The target was a putative transcriptional regulator of a viral defense system from Rufibacter, or possibly one domain of it.

Target sequence: MEKFDQILLAVYVQVASLADPGDNPVTIASVQEALELTEQQLSVLLARLTEEGLIKISPIGTPPLLYLTRSGLARVRRKQNQAA

Starting antibody Fv, numbered sequentially along each chain: VH: QVQLVQSGAEVKKPGSSVKVSCKASGGNFNRHAYGWVRQAPGQGLEWVGSVIASSGTANYARKFQGRVTITADKSSNIAYMELTSLRFEDTAVYYCARIFMAIIGGRWNENTGKLDVWGQGTTVTVSS VL: QSALTQPPSASGSPGQSVTISCTGTYNNIGGGNSVSWYQQHAGKVPKLMIFEDNLRESGVPDRFSGSKSGNTASLTVSGLQAEDEADYYCSSYDKSTDSWVFGGGTKLTVL

The two are predicted to dock like this:
């Protein structure tokens, strides 16, 4: 799904320069702003990405934070190479 | 990969009851809700009701209130629909489907309208 | 009688675009509730195509698109192909009955 890759990229661009990108979270608000999705649309897509093992949302707090998993990071890097 | 497998076809007499099962595999049963949709021969899709797997909270379309009970067994990952006082008009294929729940405003919400995985259907025939 | 009104049929030739409407009330689509679209080929189970008004389910071609304005949602199929011949159902949540509702369905014929 093209929206999955757009979400993964919106996370990745915030953490790509860090030593351990998968250990560095982003806020849901930063992703929502980047993609012009409603809160409900983004919530459904994030739940799908979590079930596919591409992100995780942890811990549940205020606000919740998003992490790329190893698989999510690999997928977005693969897509970046194809676009280059 | 989530799959929903339903129990086999049923032939019933008017006034009797039917209980259809829907076994989920390969997914997070407790995280979602399960809905029932029926389709009479040559007709469209009709909502019957649903159950939130984690809480057991059910919701029924007005047409079926008083005759339908929808439940979920978390230990076996099976959702059930029981329809009583069967009429000829209840002849239909009965589908179960997973209602994909998401977190909205910090709460799980079944109101996404997303029936993303469907069972194969169970034909219920009511005849005398 | 369906809570959501769809035309009973629609048709188009290969390569054309067809739009299927789904009209509700302020208690469902007009109240901001999300719309989903399902495709059903003859003798097959329904398949989710569009959810949350305009998001495509995984594996659905981008020639399928959804939109919503006021009380009306629309499914547009562009670049029409023979395999698009099927029944199409919209759905939304209805506040007045506290229940999900479906449209009556639209039979799409590819000429």
């Amino acid at each position: 799904m093209e929206k999955f890759d757009q979400i993964l990229l919106a996370v990745y661009v915030q953490v790509a320069s860090l030593a351990d990108p998968g250990d560095n979270p982003v806020t849901i608000a930063s992703v929502q702003e980047a993609l012009e999705l409603t809160e409900q649309q983004l919530s459904v897509l994030l739940a799908r990405l979590t079930e596919e093992g591409l992100i995780k949302i942890s811990p549940i707090g205020t606000p919740p934070l998003l992490y790329l998993t190893r698989s999510g990071l690999a997928r977005v890097r693969r897509k970046q190479n194809q676009a280059a | 990969q989530v799959q929903l497998v339903q129990s086999g076809a049923e032939v019933k007499k008017p006034g009797s009851s039917v209980k259809v099962s829907c076994k989920a595999s390969g997914g997070n049963f407790n995280r979602h809700a399960y809905g029932w949709v029926r389709q009479a021969p040559g007709q469209g899709l009709e909502w019957v009701g649903s159950v939130i797997a984690s809480s057991g909270t059910a919701n029924y379309a007005r047409k079926f209130q008083g005759r339908v009970t929808i439940t979920a067994d978390k230990s076996s990952n099976i959702a059930y629909m029981e329809l009583t006082s069967l009429r000829f008009e209840d002849t239909a294929v009965y589908y179960c489907a997973r209602i994909f729940m998401a977190i909205i405003g910090g709460r799980w919400n079944e109101n996404t309208g997303k029936l993303d995985v469907w069972g194969q259907g169970t034909t219920v025939t009511v005849s005398s | 009688q369906s809570a959501l009104t769809q035309p009973p049929s629609a048709s188009g030739s290969p390569g054309q675009s067809v739009t299927i409407s789904c009209t509700g009330t302020y208690n469902n689509i007009g109240g901001g509730n999300s719309v989903s679209w399902y495709q059903q080929h003859a003798g097959k189970v329904p398949k989710l195509m569009i959810f949350e008004d305009n998001l495509r389910e995984s594996g659905v071609p981008d020639r399928f698109s959804g939109s919503k304005s006021g009380n009306t949602a629309s499914l547009t199929v562009s670049g029409l192909q023979a395999e698009d011949e099927a029944d199409y159902y919209c759905s939304s949540y209805d506040k007045s009955t506290d229940s999900w509702v479906f449209g009556g369905g639209t039979k799409l014929t590819v000429l």

None of this rests on experiment: the structures and binding outcomes are all predictions.

The first step put heavy-chain R98K into the starting template, and the mutation was predicted to be unfavorable to binding. R98, in CDR-H3, had formed a salt bridge with E51 on a target helix. The variant could not be docked reliably, so its contacts were unknown. Lysine keeps the charge, which suggested that the reach or forked hydrogen bonding of arginine mattered too.

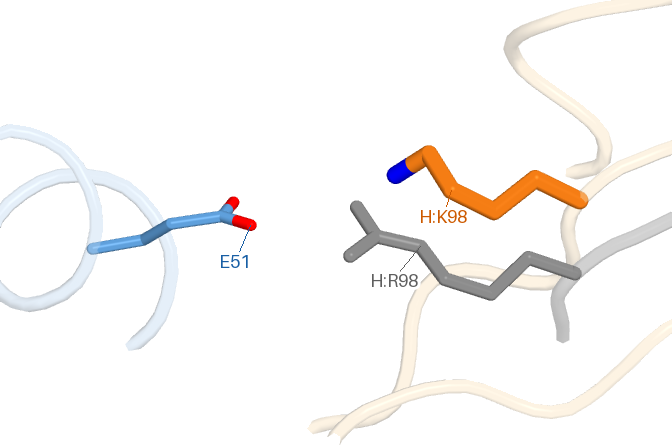
Heavy-chain R98K beside target E51, with the old side chain gray, the new one orange and target residues blue. Only one of the repeated predictions is pictured each time, with dashes for its possible hydrogen bonds; the text goes by what most predictions agree on, which may be fewer bonds.

Heavy-chain N28R, in CDR-H1, came out as essentially no change from the template in predicted binding. N28 had hydrogen-bonded to the same target E51. An arginine could in principle pair with that carboxylate, but the placement of this variant was uncertain, so the tie was weak evidence that it did. The template was kept.

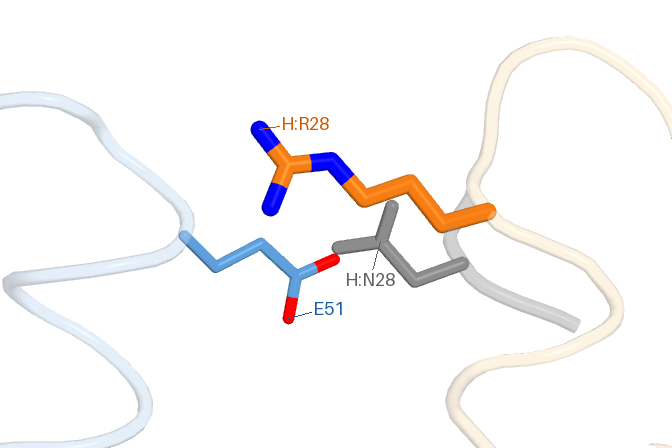
Heavy-chain N28R with target E51.

In the variant combining heavy-chain R98K with light-chain N54Q and E57L, the modelled interaction was weakened. Besides R98, this disturbed two polar contacts from CDR-L2: the hydrogen bond from N54 to target Q41 and the salt bridge from E57 to target R48. Leucine cannot replace that ion pair. Still, no dependable pose emerged, and R98K had already hurt alone, so the light-chain mutations could not be judged.

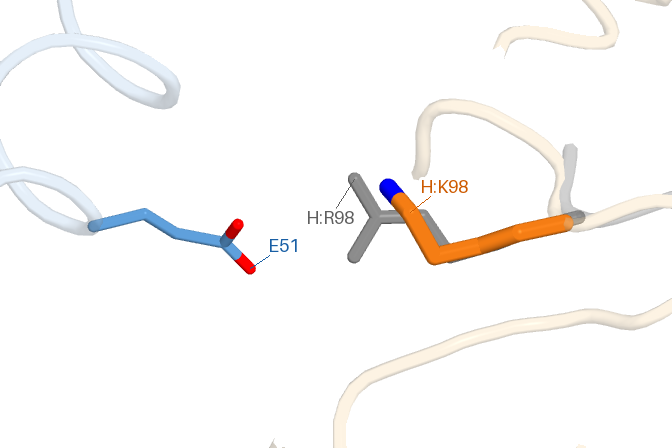
Heavy-chain R98K near target E51, with the variant superimposed on the template's pose.

When heavy-chain R31F, F100Y and I104V went in together, predicted affinity fell. R31 had only grazed target T50, while in CDR-H3, F100 had lain against target A47, R48 and E51, and I104 against Q40. A hydroxyl on the closely fitted ring might have been hard to accommodate, and valine offers less reach. With the binding mode unresolved, no single mutation could be blamed.

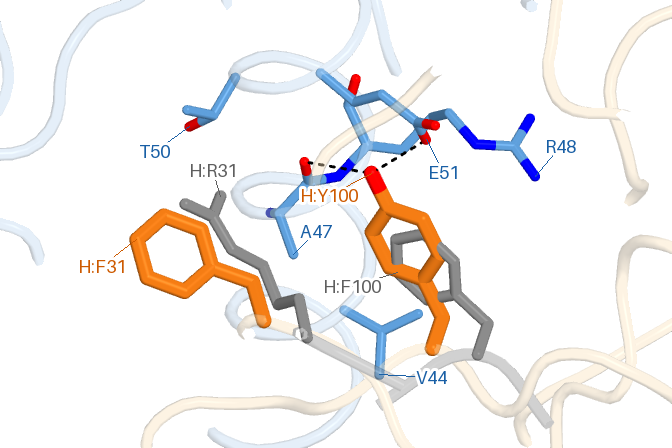
Heavy-chain F100Y and R31F with target V44, A47, R48, T50 and E51.

Light-chain L55P appeared unfavorable to binding in the prediction. This CDR-L2 leucine had rested against target K3, Q41 and L45, and the proline variant found no convincing position on the target. Proline shortens the hydrophobic side chain and constrains the backbone, either of which could have unsettled the loop.

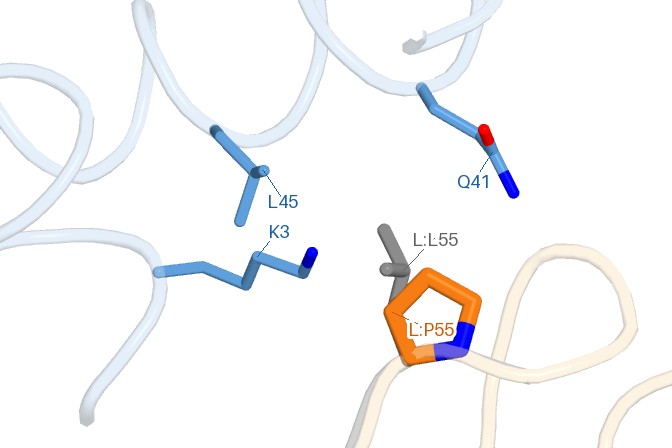
Light-chain L55P, superimposed on the template's pose, with target K3, Q41 and L45.

Heavy-chain N28I and R98S with light-chain L55E made a computed regression from the template. The heavy-chain mutations removed the hydrogen bond and salt bridge those side chains had made to target E51. L55E put a charge where leucine had covered target L45, a plausible cost even with K3 nearby. The modelled complex was too uncertain to separate these effects.

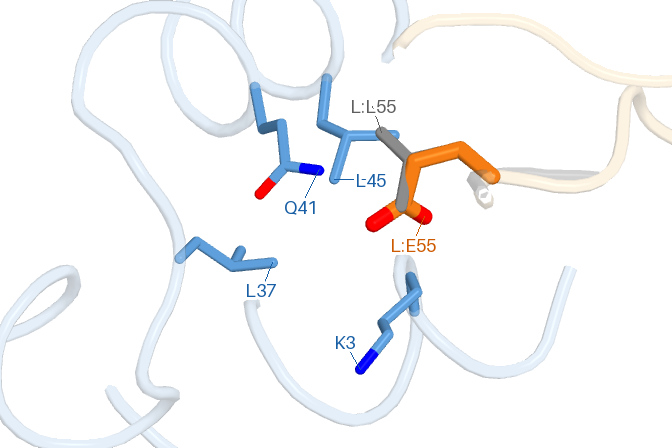
Light-chain L55E, overlaid on the template's pose, with target K3, L37, Q41 and L45.

In the light-chain L55I variant, the predicted interaction was strengthened, and it became the template. Isoleucine stayed against target K3 and Q41, though the L45 contact dropped out. Further along the light chain, S58 and the backbone of G59 gained hydrogen bonds to target E2. I inferred that the beta-branched side chain kept the site hydrophobic while seating this stretch better against the target's N-terminus.

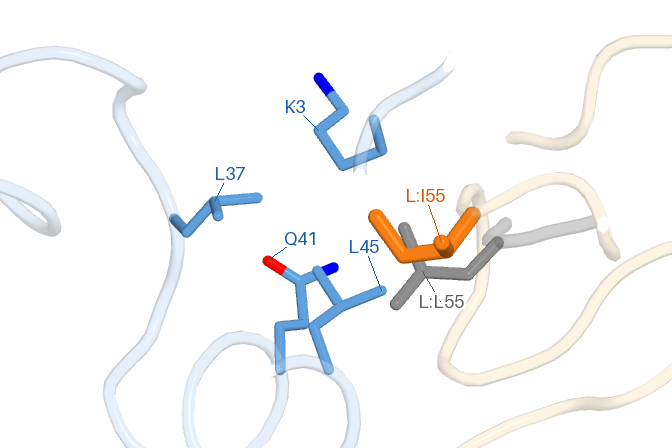
Light-chain L55I with target K3, L37, Q41 and L45.

With light-chain G32L added in CDR-L1, predicted affinity held, and the template stayed as it was. The glycine had made no consistent contact, and leucine only brushed target Q40. Heavy-chain T112 came against Q40 as I104 left it, and heavy-chain I103 lost its backbone hydrogen bond to target S43. The added bulk seemed to reshuffle contacts without net benefit.

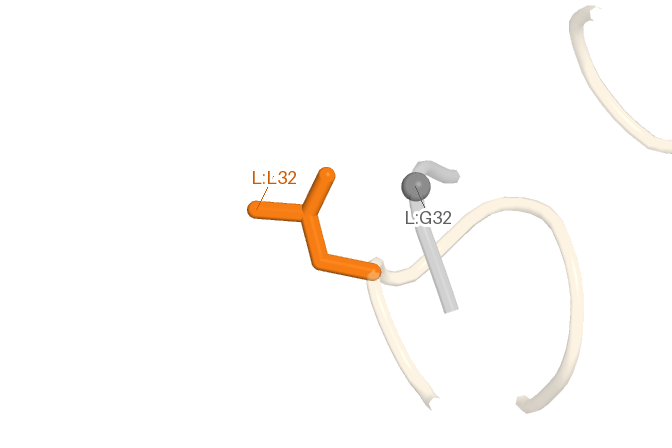
Light-chain G32L, with no target residue close enough to draw.

Heavy-chain A102G was predicted to be strongly unfavorable. The alanine methyl had sat against V44 on the target helix, and without it no trustworthy pose was found. Glycine both gives up that hydrophobic contact and loosens the backbone, so the alanine may have helped to hold CDR-H3 in shape as well.

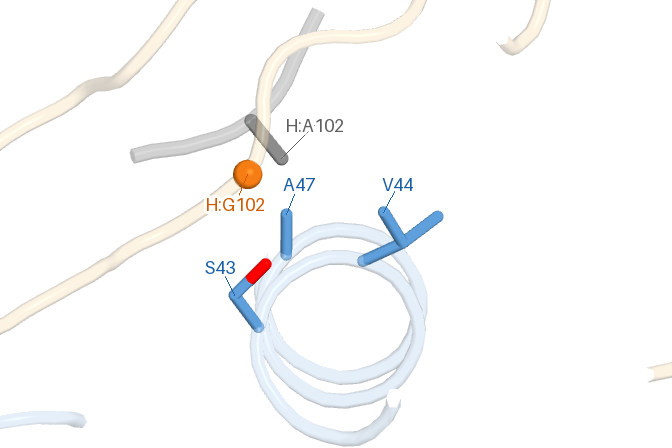
Heavy-chain A102G with target S43, V44 and A47.

Heavy-chain I103G and R107D with light-chain S58R gave a computed improvement, and all three entered the template. S58 had hydrogen-bonded to target E2 and touched F4. Arginine formed salt bridges with target E2 and E52 and lay against F4 and E52, although it also approached the positive R48 and R75. Light-chain F51 gained contact with F4 too.

On the heavy chain, position 103 lost its backbone hydrogen bond to target S43 and only skimmed S43 and A47, I104 left Q40, and position 107 had no stable contact before or after. The new salt bridges were the most visible explanation, but S58R was never tested alone.

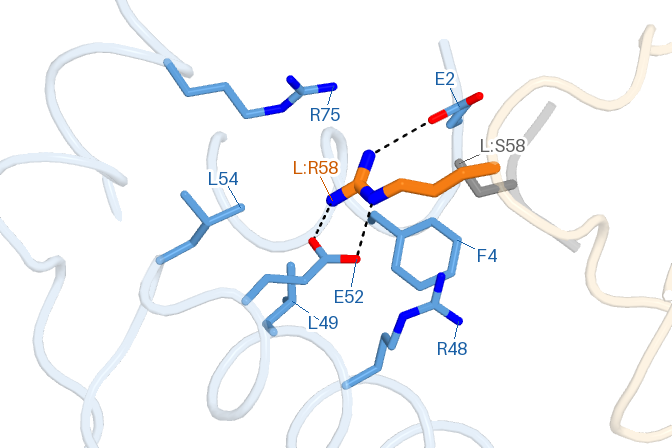
Light-chain S58R among target E2, F4, R48, L49, E52, L54 and R75.

In the variant carrying heavy-chain A102V, G103N and N111Y, the modelled interaction was greatly weakened. All three enlarged CDR-H3 residues close to the target helix: A102 near V44, G103 at the edge of S43 and A47, and N111 just reaching Q40. Crowding was plausible, but no reliable complex showed it. Taken with A102G, the result hinted that alanine was about the right size, though valine's share of the loss was unknown.

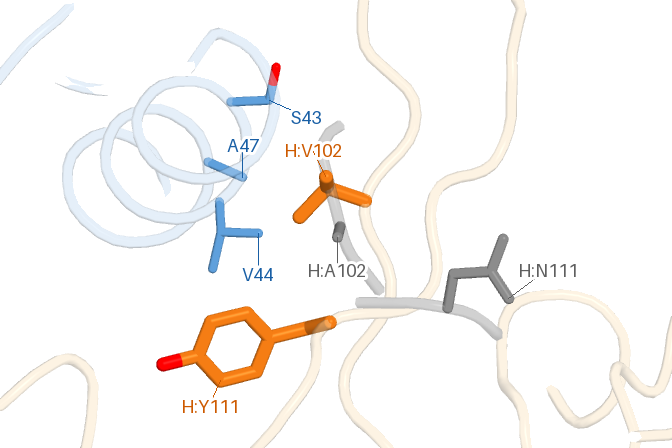
Heavy-chain A102V and N111Y with target S43, V44 and A47.

When heavy-chain N28D and F100Y were combined with the light-chain reversion I55L, predicted affinity fell sharply. N28D placed a negative charge by target E51, which the asparagine had been touching lightly. F100Y again altered the ring against target A47, R48 and E51, and I55L undid an earlier gain beside target K3. Any of these could have contributed, and the new contacts could not be established.

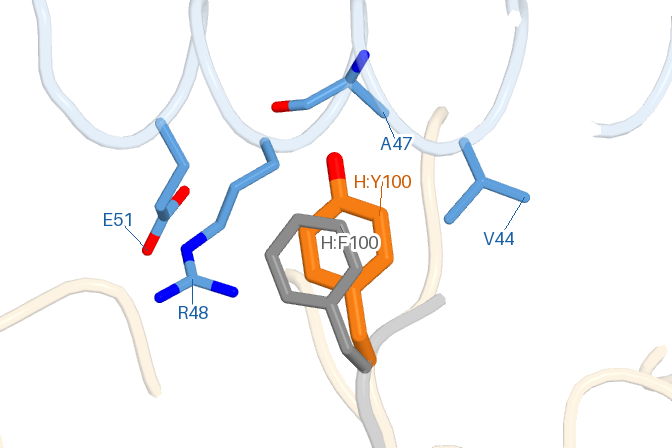
Heavy-chain F100Y, laid onto the template's pose, with target V44, A47, R48 and E51.

Heavy-chain M101F also appeared strongly unfavorable to predicted binding. M101 had made no persistent contact with the target and the variant had no credible pose, so contacts did not explain the loss. Perhaps the rigid ring distorted CDR-H3 between F100 and A102.

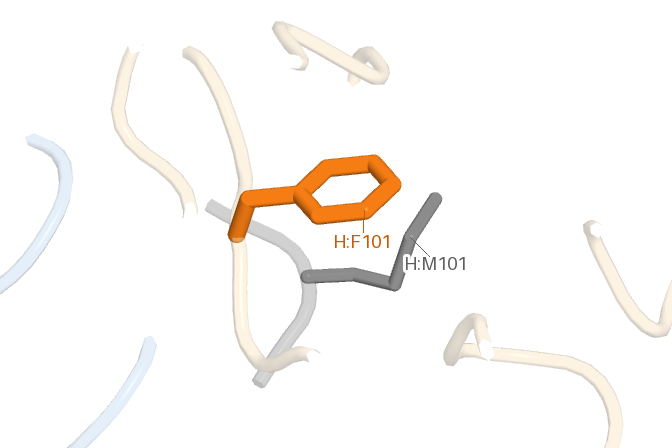
Heavy-chain M101F, with no target residue near enough to be shown.

Heavy-chain G103N alone was a computed regression from the template. Where glycine had skimmed target S43 and A47, asparagine restored the backbone hydrogen bond to S43. However, light-chain F51 lost target F4, and light-chain R58 lost its salt bridge to E2 while moving away from R48. The local gain apparently shifted the Fv at the expense of the light chain's hold.

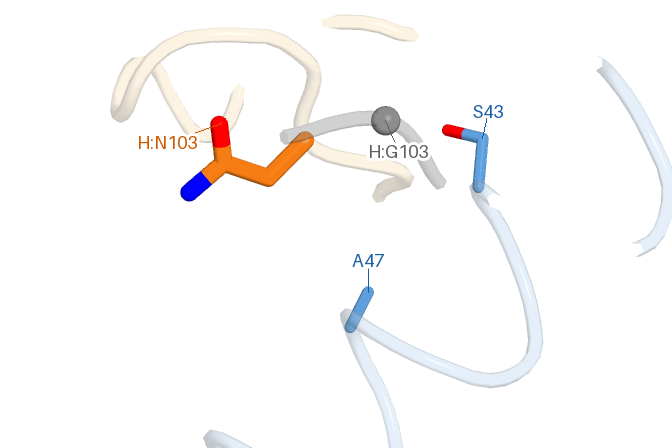
Heavy-chain G103N with target S43 and A47.

In the heavy-chain K114L variant, the predicted interaction was greatly strengthened, and the mutation was kept. This CDR-H3 lysine had sat near the like charge of target R48, whereas leucine only lightly touched V44. Heavy-chain H32 settled against target E51, I104 against S43, and E110 hydrogen-bonded to Q40, while light-chain R58 no longer lay close to R48. Since leucine itself contributed so little contact, relief of repulsion probably let the surrounding loops fit better.

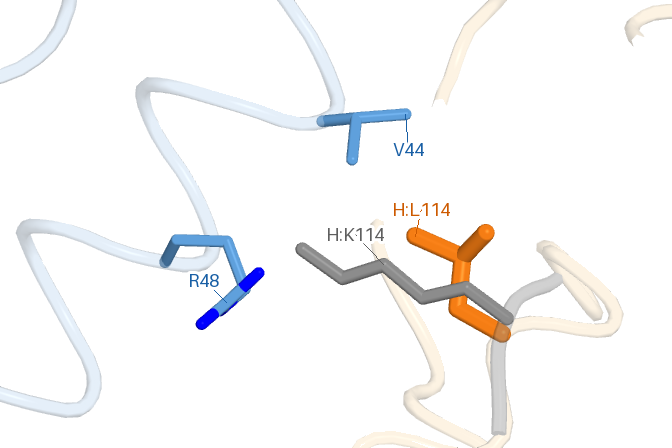
Heavy-chain K114L with target V44 and R48.

That variant was the best overall, with a confidently modelled interface and far better predicted binding than the start. It carried heavy-chain I103G, R107D and K114L and light-chain L55I and S58R.

Final sequence: VH: QVQLVQSGAEVKKPGSSVKVSCKASGGNFNRHAYGWVRQAPGQGLEWVGSVIASSGTANYARKFQGRVTITADKSSNIAYMELTSLRFEDTAVYYCARIFMAGIGGDWNENTGLLDVWGQGTTVTVSS VL: QSALTQPPSASGSPGQSVTISCTGTYNNIGGGNSVSWYQQHAGKVPKLMIFEDNIRERGVPDRFSGSKSGNTASLTVSGLQAEDEADYYCSSYDKSTDSWVFGGGTKLTVL

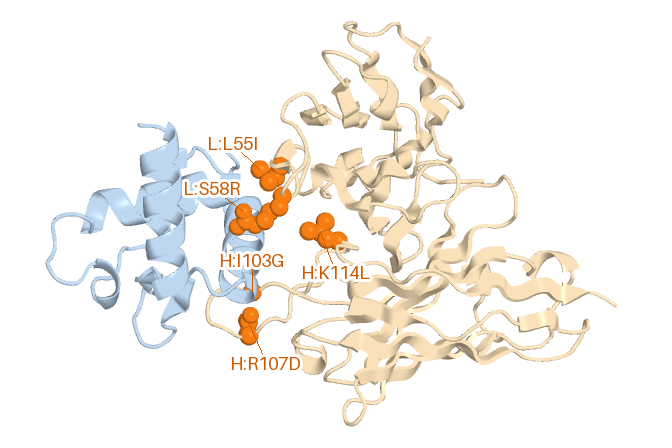
The whole final complex, with the target pale blue, the binder pale orange and side chains that differ from the start as orange spheres.

For this target, the predictions favored a binder that covered the helix from Q40 to E52 and reached across to the N-terminus. Target E51 wanted hydrogen-bond donors and positive charge, supplied by heavy-chain N28, R31, H32 and R98, with arginine preferred to lysine at 98. Target A47 took aromatic cover from heavy-chain F100 and W108, and V44 and L45 from light-chain F51. Target Q40, Q41 and S43 took polar partners in light-chain E52 and N54 and heavy-chain E110. Target R48 was best met by an acid, light-chain E57, with an uncharged residue at heavy-chain 114. Near the target's N-terminus, the favored design had isoleucine at light-chain 55 against K3, and arginine at 58 pairing with E2, D5 and E52.

The predictions argued against lysine beside target R48, proline at light-chain 55 and, on the heavy chain, phenylalanine at 101, glycine at 102 and asparagine at 103. Tyrosine at heavy-chain 100, valine at heavy-chain 102 and acids at heavy-chain 28 or light-chain 55 were also suspect, but had been tried only alongside other mutations.